The starting design is an 81-residue minibinder directed at a contact-dependent growth inhibition system immunity protein from Flavobacteriaceae.

Target sequence: MKMKTHLTLEQLESEYWGEPQFHSNVVVTCHKLRRKALRDFKVEDLRTLIGQGFSLKYMIPLAIEKLNENILVEATFYEGDLLMSVIDETCKEYWLENIKEWKKLKTFIKVKKEFFSDRMFSEIEGKIKFIES

Starting binder sequence: MKKAEDLTEAEVKALSDEELKEYARRSPDPDVYDPDLAGPIYFGLLVDKDGRVRPIEVSKRGLRRLKREYPFARAVEIPIR

Predicted structure:
């Protein structure tokens, strides 16, 4: 009940983008996702909008639910790409405004450390450092 | 306006940013060059090793790799909204 997932982002935000002017896959997809009910969002949809820094108030909580099920979930490109987008610089302002939830995510990542290769964990630490800088 | 696939390498190199944006408006399903499509998005025309021109989309991070692999590729930032 706290999030009305039968609604679309354009309804929740009262912001209507209209039709895309470009055929780029990212542009077309982002416009389509404005009119998609939140309950129907797939993991790849979350990664797409999070990667652009759009609607993070709604996208991050949904992404966290997916990460709780599988921290290495593959959204579009590779295992863990959802997590990598959630801790990317596009989310810095969101996390600075949501410090309590940020600390929970960092703790969760550390608890799950064994699931990451050394290379991936090093990248994760670098992204965390950037967000906190 | 020529279809992107009919352009020569020299013609791609000579395109203005506005001409390139017009290709972005008209080119369906550009290929994803870089798997991390985060942040600003660029539409580009890639000239492959066979001299064929292909429309692509790439992130700002991917632009450096694109230019290294395909020095004659052209790209312009496009608005998402």

The binder's second helix and C-terminal tail meet at target Phe22. Its loop around Leu37 lies along target Val26, Gly51 and Gln52, while its Ile80 sits in a largely nonpolar patch. Binder Glu57 hydrogen-bonds to target Ser24 and Asn25, and binder Arg61 and Arg81 form salt bridges with target Asp88 and Glu15, respectively.

All structures and binding effects here are computed predictions, not experimental measurements. Each step mutates the parent, meaning the best binder so far.

## Step 1: Position 21

Is the p.Lys21Leu variant predicted to bind more tightly or more loosely than the parent?

Result: Neither; it is predicted to bind about as well. In helix 2, lysine only grazes target Phe22, whereas leucine rests against it. The nonpolar pairing suits the ring but brings no evident gain, so the parent stays.

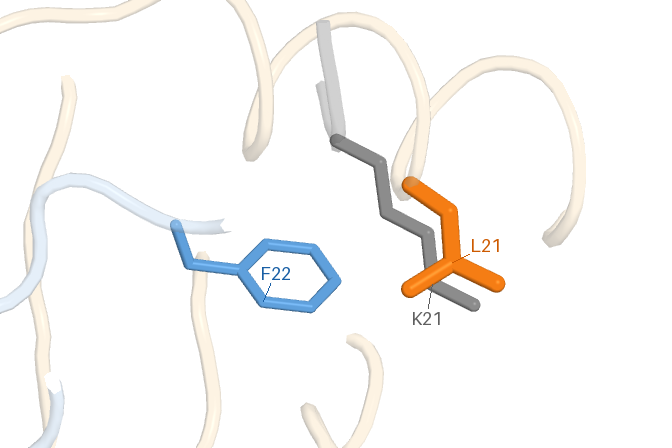
Binder p.Lys21Leu beside target Phe22, with the old side chain gray, the new one orange and target residues blue. Throughout, dashed lines are the polar contacts of just the one model drawn; the text follows the consensus of the predictions, so the two can differ.

## Step 2: Positions 61 and 78

What is the predicted net effect of p.Arg61Leu with p.Ile78Asn?

Result: A large net loss in predicted binding. The variant cannot be placed reliably on the target. Leucine cannot make the helix 3 arginine's salt bridge to target Asp88, and polar asparagine replaces a tail isoleucine lying against target Phe22. Either could contribute.

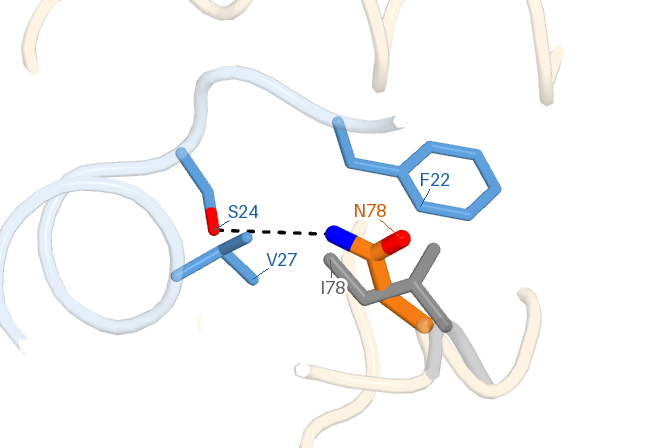
Binder p.Ile78Asn with target Phe22, Ser24 and Val27.

## Step 3: Position 61

Is the binder predicted to be worse after p.Arg61Lys?

Result: No, its predicted binding is about the same. Arginine pairs with target Asp88 but also lies near the like charge of target Lys127. Lysine makes no lasting contact, so the bridge seems dispensable, casting suspicion on p.Ile78Asn in step 2. The parent stays.

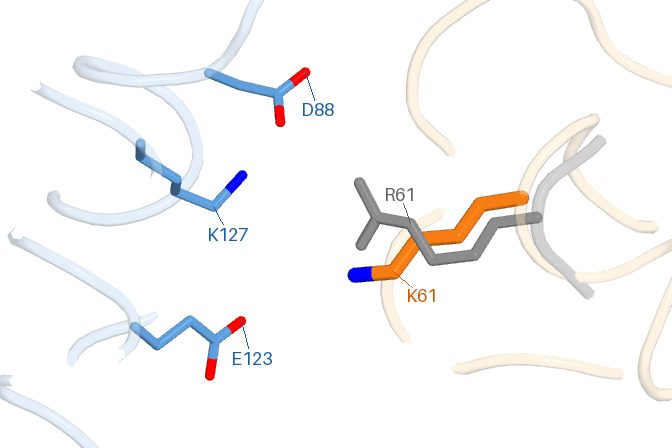
Binder p.Arg61Lys with target Asp88, Glu123 and Lys127.

## Step 4: Positions 25 and 41

Is the variant with p.Arg25Leu and p.Ile41Leu modelled as a tighter or a looser binder?

Result: Neither; predicted affinity roughly matches the parent's. Leu25 in helix 2 still touches target Phe22 but loses the backbone hydrogen bond to target His23. Leu41 in strand 1 preserves the nonpolar contact with target Val26. Neither mutation is kept.

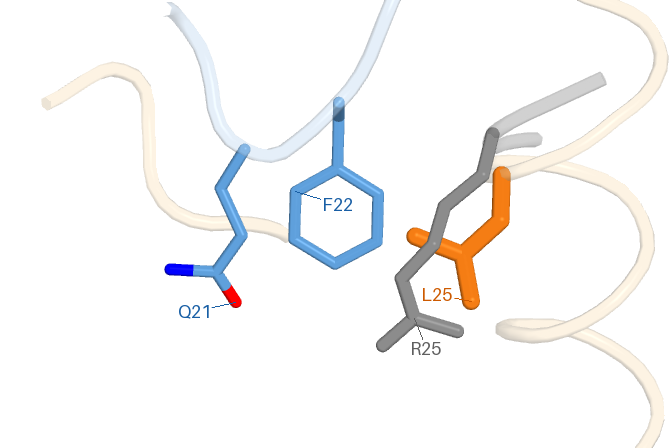
Binder p.Arg25Leu with target Gln21 and Phe22.

## Step 5: Position 37

Does p.Leu37Met reduce predicted affinity?

Result: No, predicted affinity seems steady. Like leucine, methionine covers target Val26 and hydrogen-bonds through its backbone to target Gln52. Either nonpolar side chain appears to suit this loop position, and leucine stays.

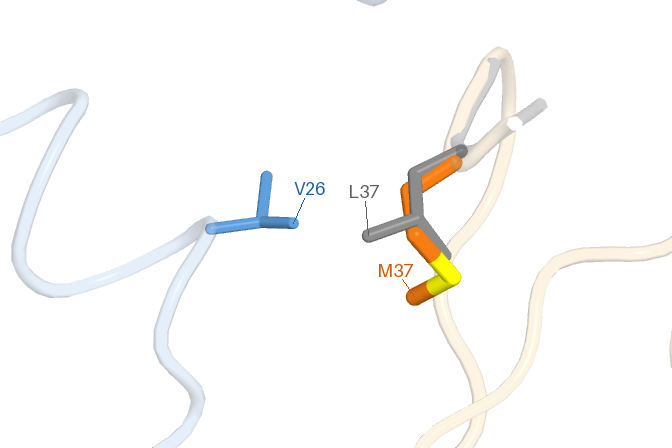
Binder p.Leu37Met with target Val26.

## Step 6: Position 38

Is the p.Ala38Leu variant expected to bind more tightly or more loosely?

Result: More tightly, by prediction. From this loop, alanine reaches only target Gly51, while leucine extends to target Ser85 and Asp88, probably filling unused space. Binder Asp36 and Leu37 also gain contacts with target Arg47 and Phe77, respectively, although binder Arg61 loses its salt bridge. This variant becomes the parent.

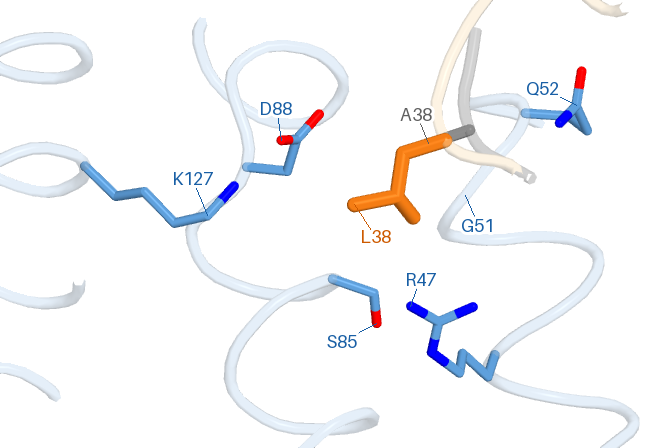
Binder p.Ala38Leu with target Arg47, Gly51, Gln52, Ser85, Asp88 and Lys127.

## Step 7: Positions 38 and 81

What is the computed net effect of p.Leu38Trp with p.Arg81His?

Result: A net loss in predicted binding. Tryptophan reaches target Arg47, Met84 and Lys127 but leaves Gly51, and the loop loses its new Asp36 and Leu37 contacts. At the C-terminus, histidine hydrogen-bonds to target Trp17 but gives up the salt bridge to target Glu15. Crowding, lost charge pairing or both may be responsible.

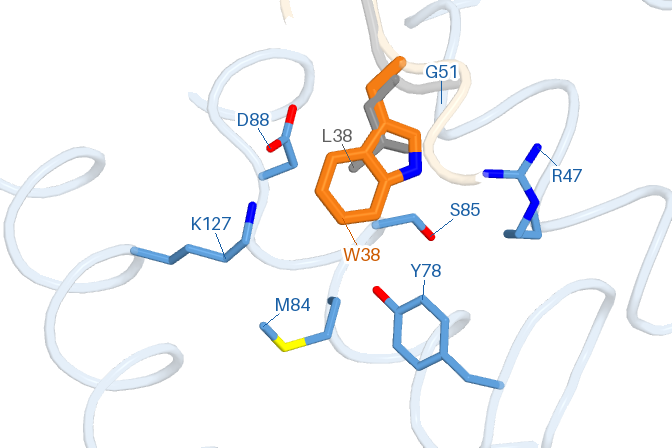
Binder p.Leu38Trp with target Arg47, Gly51, Met84, Ser85, Asp88 and Lys127 among the residues drawn.

## Step 8: Positions 24, 57, 80 and 81

Is the binder predicted to be worse after p.Ala24Asp, p.Glu57Asp, p.Ile80Glu and p.Arg81Phe?

Result: Yes, its predicted binding is far worse, and no dependable bound arrangement emerges. Asp24 and Glu80 put charges where nonpolar side chains met the target. Asp57 shortens a hydrogen-bonding side chain, and Phe81 cannot form a salt bridge with target Glu15. Their individual effects cannot be separated.

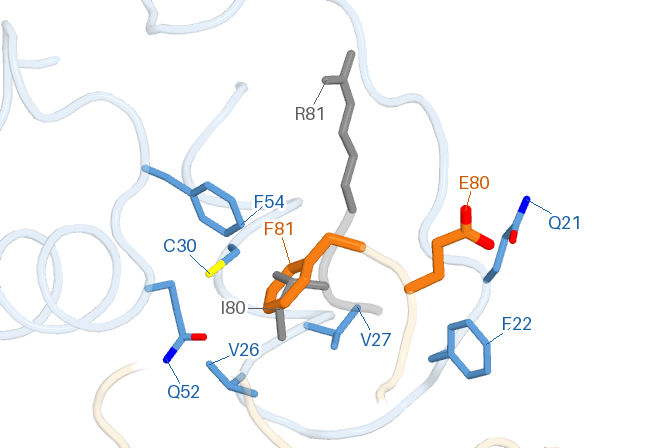
Binder p.Arg81Phe and p.Ile80Glu with target residues including Phe22, Val26, Val27, Cys30 and Phe54.

## Step 9: Position 24

Is the p.Ala24Tyr variant predicted to be a tighter or a looser binder?

Result: Looser, in the model. Tyrosine keeps alanine's contact with target Phe22 and adds a hydrogen bond to target Ser24. However, binder Pro30, Leu37 and Glu57 lose contacts, suggesting that extra bulk on helix 2 disturbs the fit.

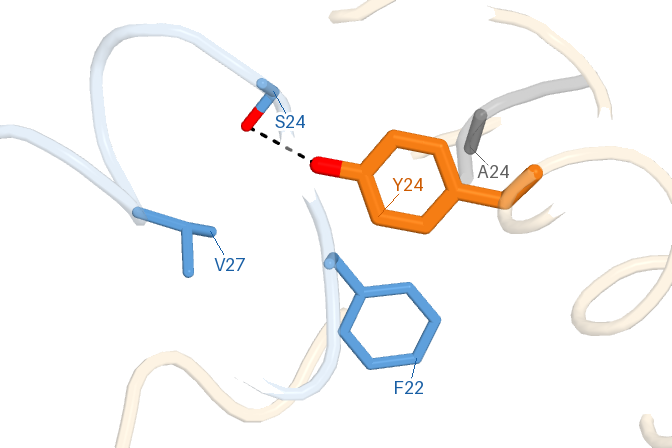
Binder p.Ala24Tyr with target Phe22, Ser24 and Val27.

## Step 10: Position 38

Does p.Leu38Tyr reduce predicted affinity?

Result: Yes, predicted affinity seems to decrease. Tyrosine retains leucine's partners and hydrogen-bonds to the backbone of target Ser85, but binder Leu37 leaves target Phe77, as it does in step 7. The site appears to accommodate leucine better than a large ring.

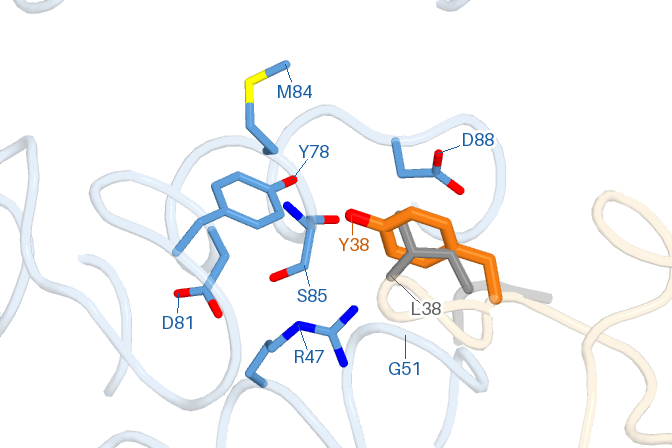
Binder p.Leu38Tyr with target residues including Arg47, Gly51, Ser85 and Asp88.

## Step 11: Position 24

Is the p.Ala24Leu variant modelled to bind more tightly or more loosely?

Result: More loosely, by prediction. Leucine still meets target Phe22, and binder Phe43 joins the interface, but binder Ile80 loses target Val27. Since tyrosine also fares worse than alanine, size seems to be the problem here.

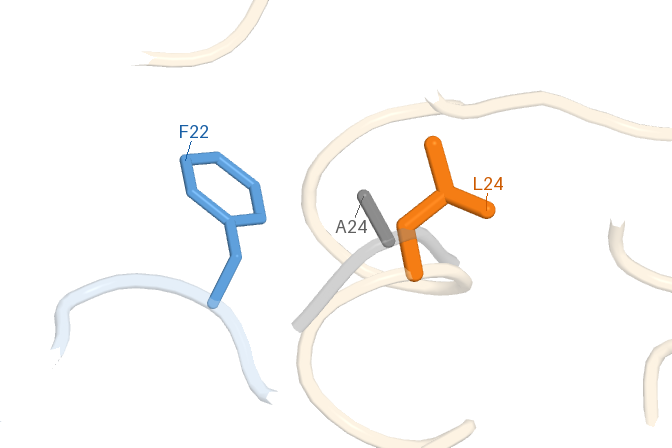
Binder p.Ala24Leu with target Phe22.

## Step 12: Positions 25 and 57

What is the predicted net effect of p.Arg25Lys with p.Glu57Leu?

Result: Essentially no net effect on predicted binding. Lysine maintains contact with target Phe22. On strand 2, leucine trades glutamate's hydrogen bonds to target Ser24 and Asn25 for nonpolar contact with target Ser24 and Val26, while binder Arg61 regains its salt bridge. The changes may offset each other, and the parent stays.

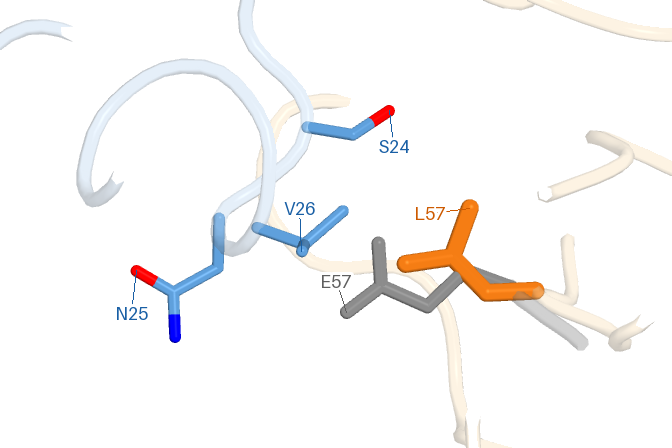
Binder p.Glu57Leu with target Ser24, Asn25 and Val26.

## Step 13: Positions 28 and 57

Is the binder expected to be worse after p.Pro28Met and p.Glu57Ser?

Result: No, it is expected to bind about the same. Methionine lies against target His23, which the loop proline only brushes, and binder Asp29 gains a backbone hydrogen bond there. Serine keeps the bond to target Ser24 but not Asn25. Glutamate again seems replaceable, though neither mutation is kept.

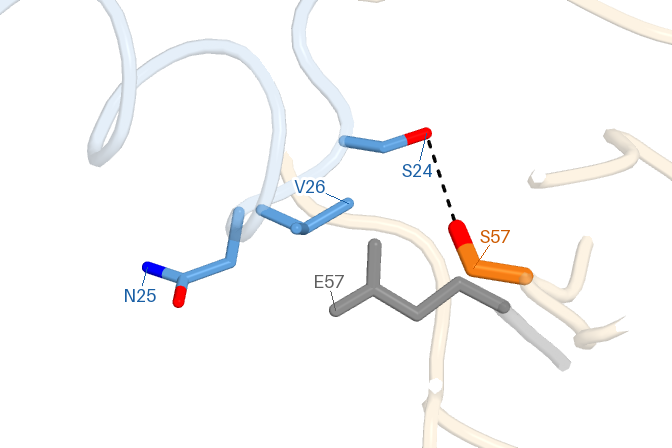
Binder p.Glu57Ser with target Ser24, Asn25 and Val26.

## Step 14: Position 25

Is the p.Arg25Glu variant computed to be a tighter or a looser binder?

Result: Neither; predicted affinity is about level with the parent's. Glutamate keeps the contact with target Phe22 and adds a hydrogen bond to target Gln21. With positive, nonpolar and negative residues all tolerated, charge seems unimportant here. Arginine stays.

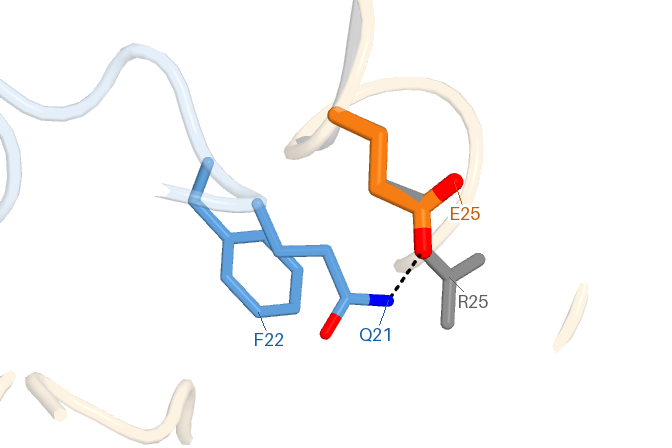
Binder p.Arg25Glu with target Gln21 and Phe22.

## Step 15: Positions 29 and 64

Do p.Asp29Ala and p.Arg64Lys together reduce predicted affinity?

Result: No, predicted affinity seems to increase, and both are carried forward. The loop aspartate only skims target His23 and Asn25, whereas alanine makes a backbone-to-backbone hydrogen bond with target His23. Position 64 in helix 3 has no consistent contact either way. The same bond appears in step 13 without a gain, so contacts do not fully explain the result.

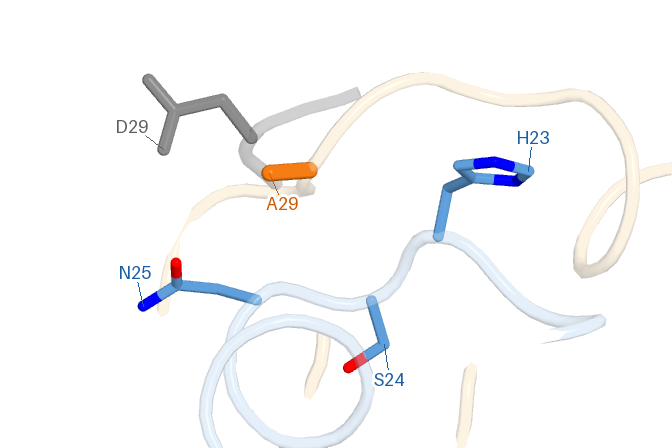
Binder p.Asp29Ala with target His23, Ser24 and Asn25.

## Step 16: Position 21

In this parent, is p.Lys21Leu predicted to tighten or loosen binding?

Result: Neither; the variant is predicted to bind about as well. Lysine now already lies against target Phe22, and leucine does the same, apparently adding little. The parent stays.

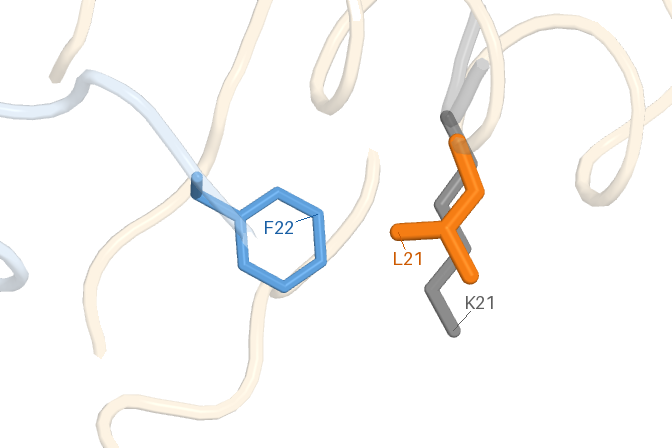
Binder p.Lys21Leu with target Phe22.

## Step 17: Position 80

What is the modelled net effect of p.Ile80Leu?

Result: A net loss in predicted binding. Leucine retains the tail's contacts with target Val27, Cys30, Gln52 and Phe54 and adds Val26, so the contacts do not explain the decline. Isoleucine's branching next to the backbone may suit this patch better.

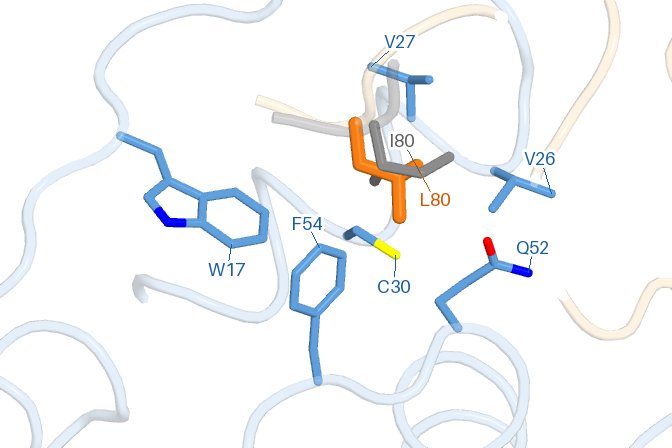
Binder p.Ile80Leu with target Trp17, Val26, Val27, Cys30, Gln52 and Phe54.

## Step 18: Positions 21, 35, 68 and 72

Is the binder predicted to be worse after p.Lys21Leu, p.Pro35Leu, p.Arg68Glu and p.Phe72Asp?

Result: No, it is predicted to bind better, and all four are kept. Leu21 stays against target Phe22, and Leu35, like the loop proline, only grazes target Phe77. Positions 68 and 72 make no lasting target contact before or after. Elsewhere, binder Lys60 forms a salt bridge with target Glu89, and binder Leu37 regains target Val26. The gain may be indirect and cannot be assigned to one mutation.

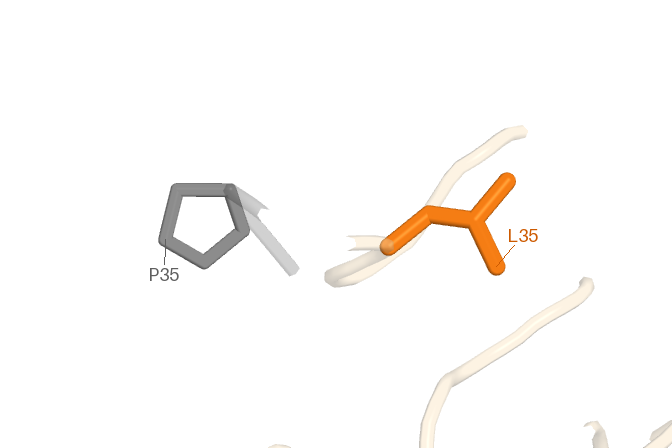
Binder p.Pro35Leu, with the old binder overlaid on the new pose and no target residue near enough to draw.

## What the target favors

The best design comes from step 18 and is predicted to bind far better than the start, with a confidently modelled interface. It carries p.Lys21Leu, p.Asp29Ala, p.Pro35Leu, p.Ala38Leu, p.Arg64Lys, p.Arg68Glu and p.Phe72Asp.

Final binder sequence: MKKAEDLTEAEVKALSDEELLEYARRSPAPDVYDLDLLGPIYFGLLVDKDGRVRPIEVSKRGLKRLKEEYPDARAVEIPIR

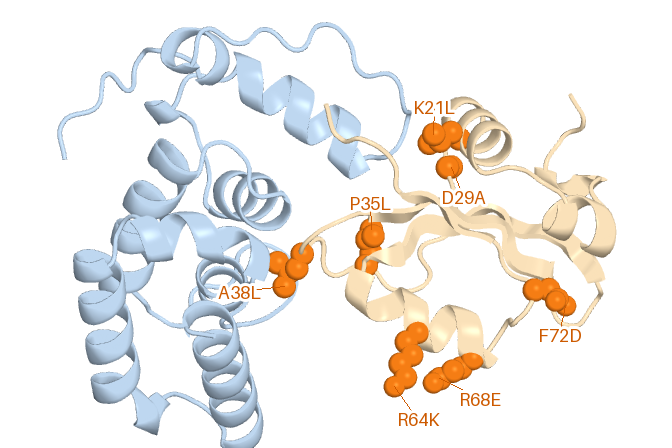
The final complex, with the target pale blue, the binder pale orange and side chains that differ from the start as orange spheres.

The predictions favor close-fitting nonpolar side chains. Target Phe22 is surrounded by binder Leu21, Ala24, Arg25, Ile78 and Pro79, with small alanine preferred at 24. Binder Ile80 suits the patch of target Val26, Val27, Cys30 and Phe54, and binder Leu37 and Ile41 also cover target Val26. Leucine at binder position 38, against target Ser85 and Asp88, gives the only gain traced to a single mutation.

Backbone hydrogen bonds from the same binder loop reach target Arg47, Gly51 and Gln52. Binder Arg81 and Lys60 supply positive charges for target Glu15 and Glu89, though neither is tested alone. Binder positions 21, 25, 57 and 61 appear more forgiving.

The predictions argue against bulk at binder position 24, large rings at 38 and even leucine at 80. Polar or charged residues at 78 and 80 also look risky, although that evidence comes only from combined mutations.